# A nanobody against a DUF2185 domain-containing protein

The target, a DUF2185 domain-containing protein from the PVC group: MAIAPLKPDLPNPWPFDQPPNCAVFTTVHVMRQGKAITHIFHDEDDHGWQFHYPGAKTTSDLMIVALKEIYFHDPTVIEVADLLPGWKAVRSNVGAPWKREKNEPDSPQSTLSQS

The starting nanobody: DVQLQESGGGLVQAGGSLRLSCAASGSILSLDIMGWWRQAPGKEREFVARIVSGEPPFLADSVKGRFTISIDSAENTLALQMNRLKPEDTAVYYCFAVRTDVYWGQGTQVTVSS

Structure prediction before any mutation:
Amino acid sequence: MAIAPLKPDLPNPWPFDQPPNCAVFTTVHVMRQGKAITHIFHDEDDHGWQFHYPGAKTTSDLMIVALKEIYFHDPTVIEVADLLPGWKAVRSNVGAPWKREKNEPDSPQSTLSQS
Amino acid sequence: DVQLQESGGGLVQAGGSLRLSCAASGSILSLDIMGWWRQAPGKEREFVARIVSGEPPFLADSVKGRFTISIDSAENTLALQMNRLKPEDTAVYYCFAVRTDVYWGQGTQVTVSS
Repeated sequence: MAIAPLKPDLPNPWPFDQPPNCAVFTTVHVMRQGKAITHIFHDEDDHGWQFHYPGAKTTSDLMIVALKEIYFHDPTVIEVADLLPGWKAVRSNVGAPWKREKNEPDSPQSTLSQS
Repeated sequence: DVQLQESGGGLVQAGGSLRLSCAASGSILSLDIMGWWRQAPGKEREFVARIVSGEPPFLADSVKGRFTISIDSAENTLALQMNRLKPEDTAVYYCFAVRTDVYWGQGTQVTVSS
């Protein structure tokens, strides 16, 4: 058997402002159902990160994983690892360019459960 | 740079099997992550499976139990064994790999007829 010790090298330096073992939010759609990460949020209040496909319907769809697991799942997220707190990044699918937008503090669509 | 070349796609009847291979330039054991995504006509590209060093293989729920992902170090290939194929498995299958950058293959067509 050759699940041989492939020794994954995380990017060095690590490009996110949170460590690789930081708990971050994602969804069953991304991690279980194969949906691409198309919406990334970098929260202003705690500098947390969220990685979504826009079909999340309830809090039961949320998953918490280590940030490095997001990278292992879809390494293209490092393209926006420098996203400022209070901003979001959106793309149409994996491989497409990211569009960065500031989350408005009073916007009804600034929260995780908003679409 | 890592170059990836998929092979093994084709036309197969529902219930059948195919084995996809992804040959890598240089040693496949030096890659941190390898895996497969697929894209069906008119659909978004979707994750299928990945291998990460030191972890069990991970597969999307829709293919778990039917597909097996493995590394063949003697052949220097990543393989995707696809059993009990269904028409909804029809797609272009893309190999990807990560070392310092992300590398993609050109894709191989799998068509499952009823």

The site combined the target's proline-rich N-terminal loop, I3 to N12, with a largely helical surface around E69, Y71, F72, H73 and P75. The nanobody's CDRs met these regions, while its framework lay against target M31, R32, G34, A36, Y53 and V94. Both chains are numbered sequentially, without an antibody numbering scheme.

All structures and outcomes here were predicted computationally, and none was tested by experiment. Each round mutated the best design so far, called the template, and was compared with it.

## The helical surface

Round 1 made V102I in CDR3, and predicted affinity increased. Valine had rested on target P75; isoleucine kept that contact and reached target T76, so its extra methyl group probably covered more surface. I102 entered the template.

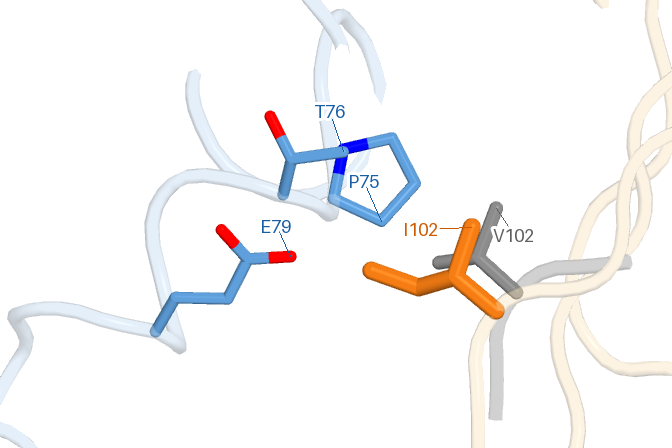
V102I beside target P75, T76 and E79, with the old side chain gray, the new one orange and target residues blue. In every panel, a dashed line is a polar contact in that particular model; the discussion ignores those that don't recur across predictions.

In round 2, R50Y in CDR2 was predicted to weaken binding greatly and was discarded. Arginine had formed a salt bridge with target E69, hydrogen-bonded to H73 and lain against F72 and H73. The variant had no reliable pose, plausibly because tyrosine cannot supply the positive charge that E69 accepts.

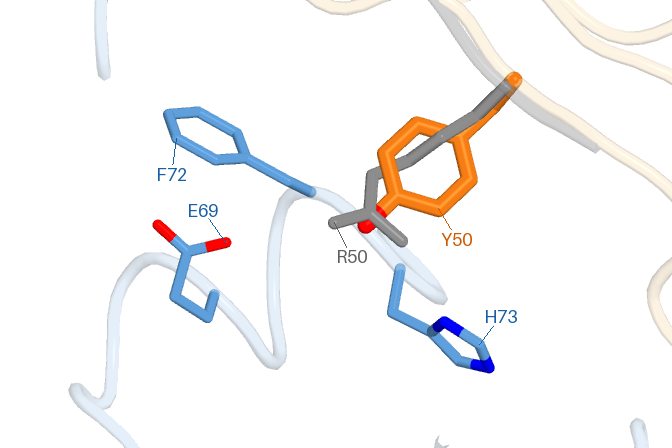
R50Y overlaid on the template's pose, near target E69, F72 and H73.

Round 3 tried I33W in CDR1, and predicted affinity fell sharply. Isoleucine had nestled against the rings of target Y71 and F72, whereas the tryptophan variant could not be placed with confidence. The indole may have been too bulky for that space, and I33 stayed.

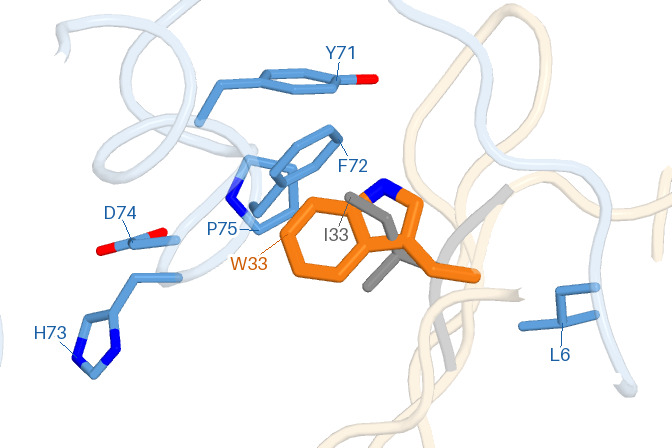
I33W near target L6, Y71, F72 and P75.

## The N-terminal loop and its neighbors

Round 4 paired L29S with D32Y in CDR1, and predicted affinity rose. Binder D32 had sat close to the like charge of target D9; tyrosine removed that pairing and spread across target K7, D9 and L10. S29 grazed the loop where leucine had made no lasting contact, and binder L31 gained a backbone hydrogen bond to target K7, although binder R50 lost hold of target H73. Charge relief and wider packing were plausible causes, but the mutations were not separated. Both were kept.

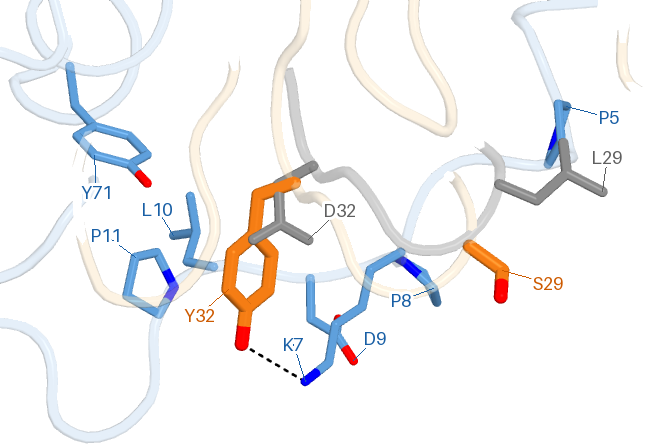
L29S and D32Y along target P5, K7, D9 and L10.

Round 5 combined L31F, I33E and I102V, which together were expected to hurt binding badly. No dependable pose remained to show the fate of binder L31's backbone bond or I102's packing. Glutamate at 33 put a charge where isoleucine had met target Y71, F72 and P75, making it a suspect, though an unproven one. The template was unchanged.

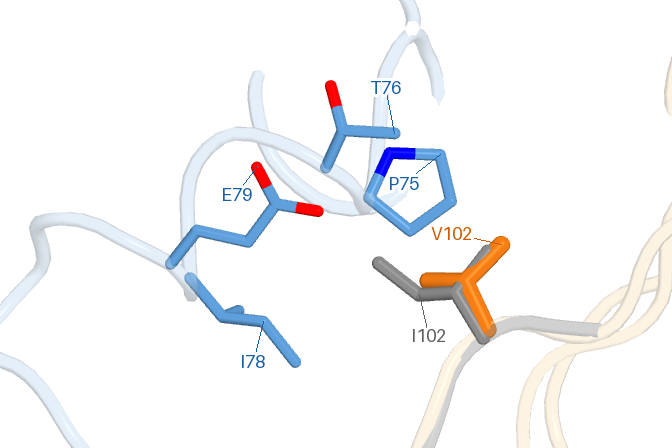
I102V overlaid on the template's pose, near target P75, T76 and I78.

In round 6, L31F returned with G54E and E55D in CDR2, and predicted affinity increased. F31 kept the backbone bond to target K7, E54 brushed target P8 and D9 where glycine had made no stable contact, and D55 remained near the like charge of target E69. These contacts explained little. Elsewhere, binder S29 gained a backbone bond to target K7, while binder F58 and V98 reached target H73 and Y71, respectively. All three mutations were carried forward.

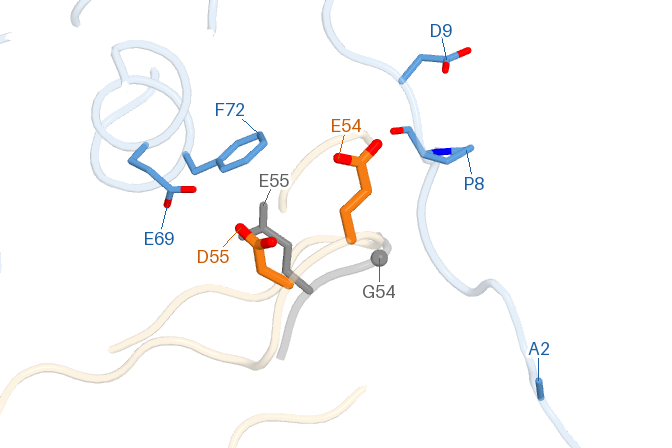
G54E and E55D near target P8, D9, E69 and F72.

Round 7 introduced Y32K and I33M, and predicted affinity decreased steeply. Tyrosine had covered target K7 and D9 through P11, and isoleucine had fitted against target Y71 and F72. With two flexible chains in their place, the model found no convincing pose. Shape may have mattered more than any attraction between lysine and target D9. Neither was kept.

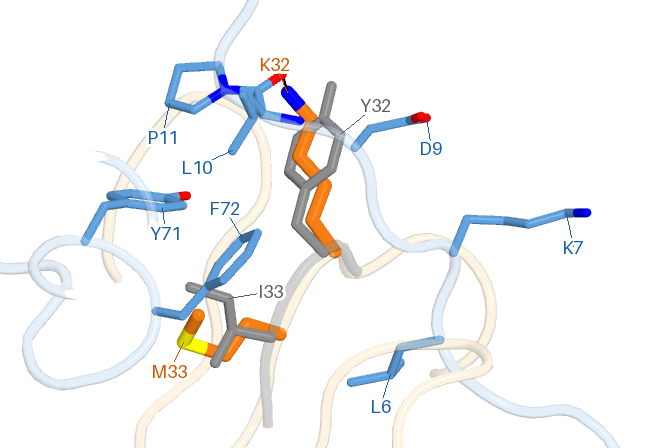
Y32K and I33M near target K7, D9, L10, Y71 and F72.

## Around E69, F72 and P75

Round 8 tested R50W with V98F, a pair predicted to weaken binding severely. Tryptophan removed the charge that paired with target E69, while phenylalanine added bulk where valine had touched target Y71 and P75. Either could have accounted for the uncertain pose, and both were dropped.

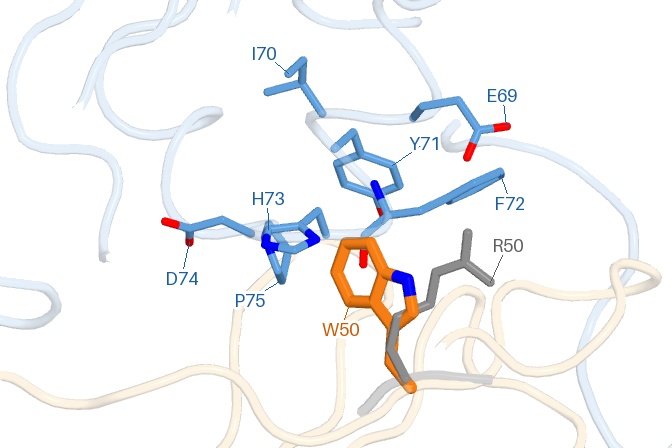
R50W overlaid on the template's pose, near target E69, F72 and H73.

Round 9 made Y32D, R50L and F96G, and predicted affinity plunged. The set put an acid back at the position facing target D9, gave up the salt bridge to target E69 and removed a CDR3 ring from target P75. No trustworthy pose emerged, and the blame could not be divided. The template stood.

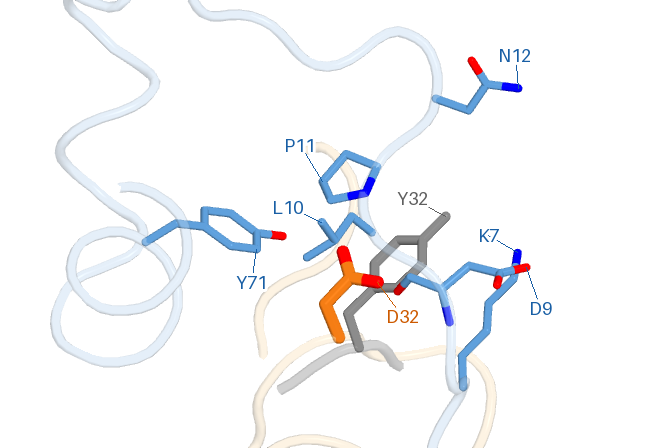
Y32D overlaid on the template's pose, near target K7, D9, L10 and P11.

With S29D, I33Q and D55E in round 10, predicted affinity again fell far. D29 preserved the backbone bond to target K7, Q33 touched target F72 and P75 but not Y71, and E55 only skimmed F72. Binder R50 lost its salt bridge to target E69, and binder F58 left target M31. A polar residue at 33 may have unsettled the surrounding fit, though it was not tested alone. The set was discarded.

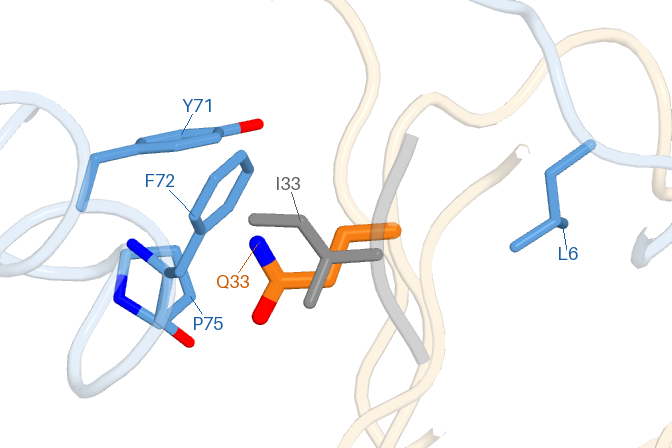
I33Q near target L6, Y71, F72 and P75.

Round 11 brought V98A and I102V to CDR3, and predicted affinity rose sharply. Both smaller residues still met target P75, although position 98 gave up target Y71 and position 102 gave up I78. Meanwhile, binder Y32 gained a hydrogen bond to the backbone of target L10, and binder S73 reached target P5. Less bulk may have let the nanobody settle better against the loop. Both entered the template, undoing round 1's mutation in a new context.

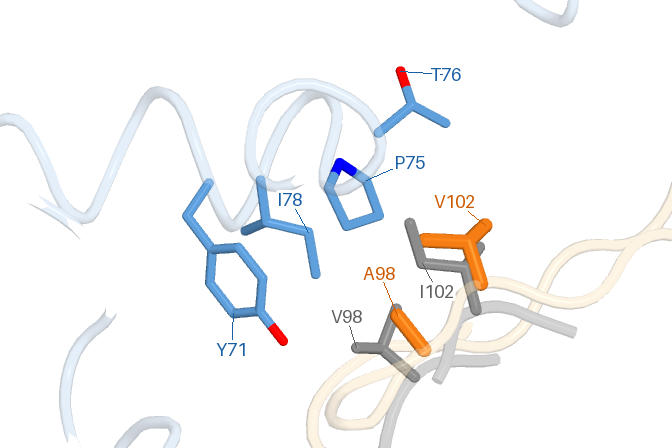
V98A and I102V beside target Y71, P75, T76 and I78.

## CDR1 and CDR2 along the loop

In round 12, S30W in CDR1 was expected to hurt binding. Like serine, tryptophan only grazed target K7, so its bulk added little. Binder R99 now lay against the like-charged K7, and the contacts of binder Y32 with the target L10 backbone and binder S73 with target P5 disappeared, suggesting an indirect disturbance. S30 was retained.

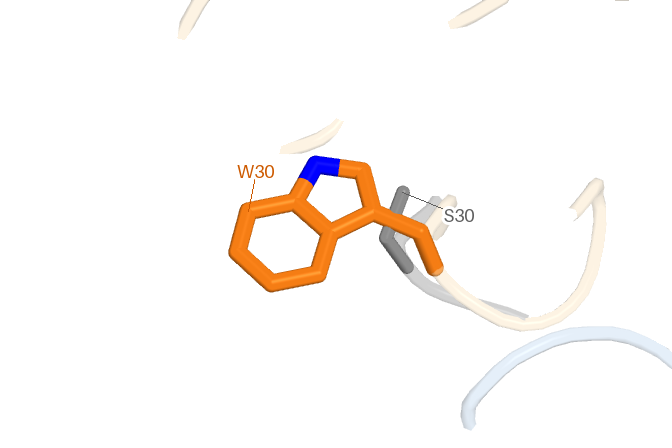
S30W, with no target residue close enough to be drawn.

Round 13 changed CDR2 with R50I, V52D and E54Y, and predicted affinity decreased greatly. Binder R50 and V52 had both leaned on target F72, while E54 had scarcely reached target I3. The variant lacked a credible pose, perhaps because it both removed the partner of target E69 and put an acid beside the F72 ring. It was set aside.

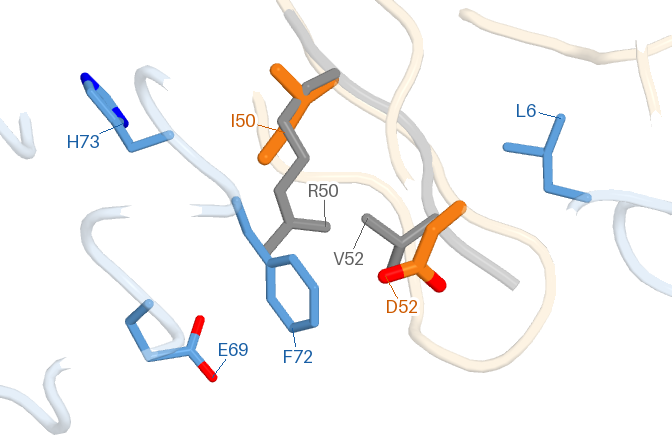
R50I and V52D overlaid on the template's pose, near target E69, F72 and H73.

Predicted affinity fell with Y32N and V52T in round 14. T52 still touched target F72, as valine had. N32 hydrogen-bonded to target Y71 and the D9 backbone, but gave up tyrosine's packing from K7 to P11 and its bond to L10. The new bonds apparently did not compensate, and neither mutation was kept.

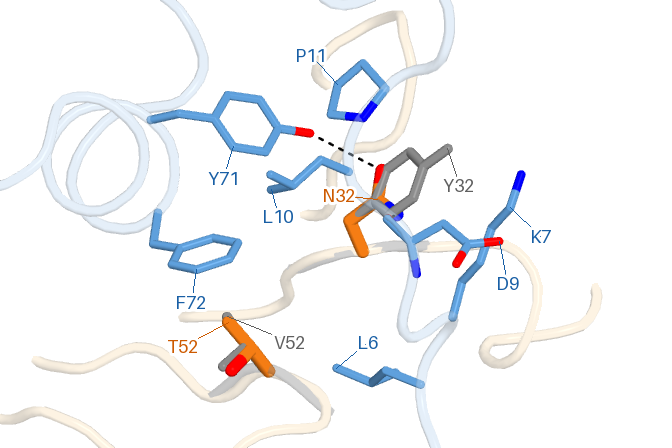
Y32N and V52T near target D9, L10, Y71 and F72.

Round 15 joined Y32E with A98V and was predicted to weaken binding markedly. E32 bonded to target Y71, but covered only K7 and D9 and brought a negative charge close to the latter. V98 met target P75 as alanine had, while binder I33 lost that proline and binder S73 lost target P5. Repulsion and added bulk may both have contributed, and the template was retained.

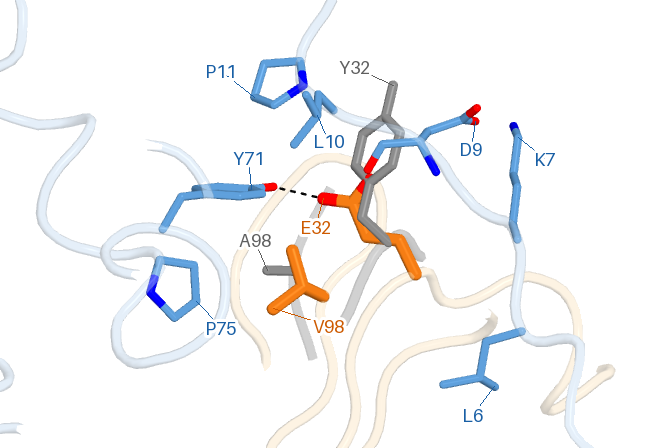
Y32E and A98V near target K7, D9, Y71 and P75.

Round 16 made Y32F alone, and predicted affinity decreased. Phenylalanine kept most of the packing, but lost target P8 and the hydrogen bond to the L10 backbone. Since the residues differ only by a hydroxyl, that group probably helped anchor the ring. Y32 stayed.

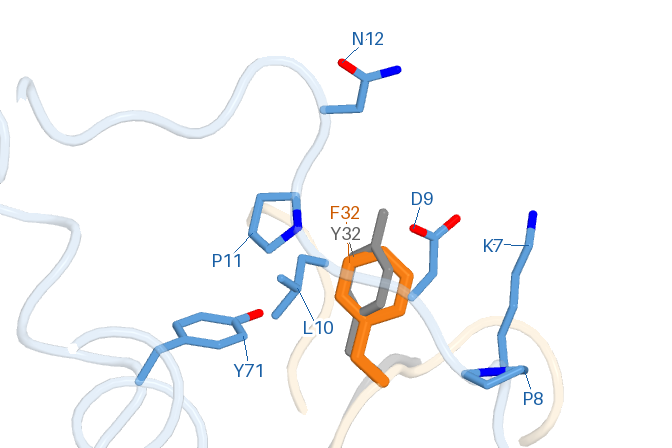
Y32F along target K7, P8, D9, L10 and P11.

## The whole interface

The best design came from round 11 and had a confidently modelled interface, with predicted affinity far above that of the start. It carried L29S, L31F, D32Y, G54E, E55D and V98A.

Its sequence: DVQLQESGGGLVQAGGSLRLSCAASGSISSFYIMGWWRQAPGKEREFVARIVSEDPPFLADSVKGRFTISIDSAENTLALQMNRLKPEDTAVYYCFAARTDVYWGQGTQVTVSS

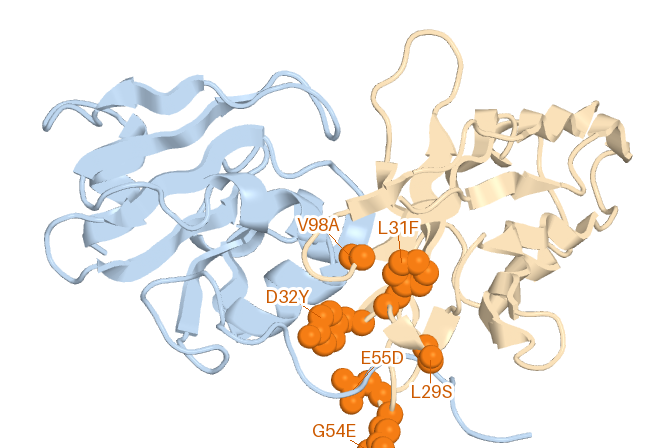
The final complex, with the target pale blue, the binder pale orange and side chains that differ from the start as orange spheres.

At the target's N-terminal loop, the predictions favor tyrosine at binder position 32, offering both a broad ring and a hydrogen bond to L10. Binder positions 29 and 31 hold target K7 through their backbones, and position 30 does better with serine than tryptophan.

On the helical surface, they favor binder R50 opposite target E69 and compact hydrophobic residues, I33 and V52, against target F72. Around target P75, they favor small A98 and V102 together, alongside F96. Binder W37, E44, R45, F47 and D61 supply framework contacts but were never varied.

The predictions argue against an acid at binder position 32, loss of the arginine at 50, and bulky or polar replacements at 33. Much of that evidence came from combined mutations, so it is firmest for R50Y, I33W and Y32F, each of which was predicted to weaken binding on its own.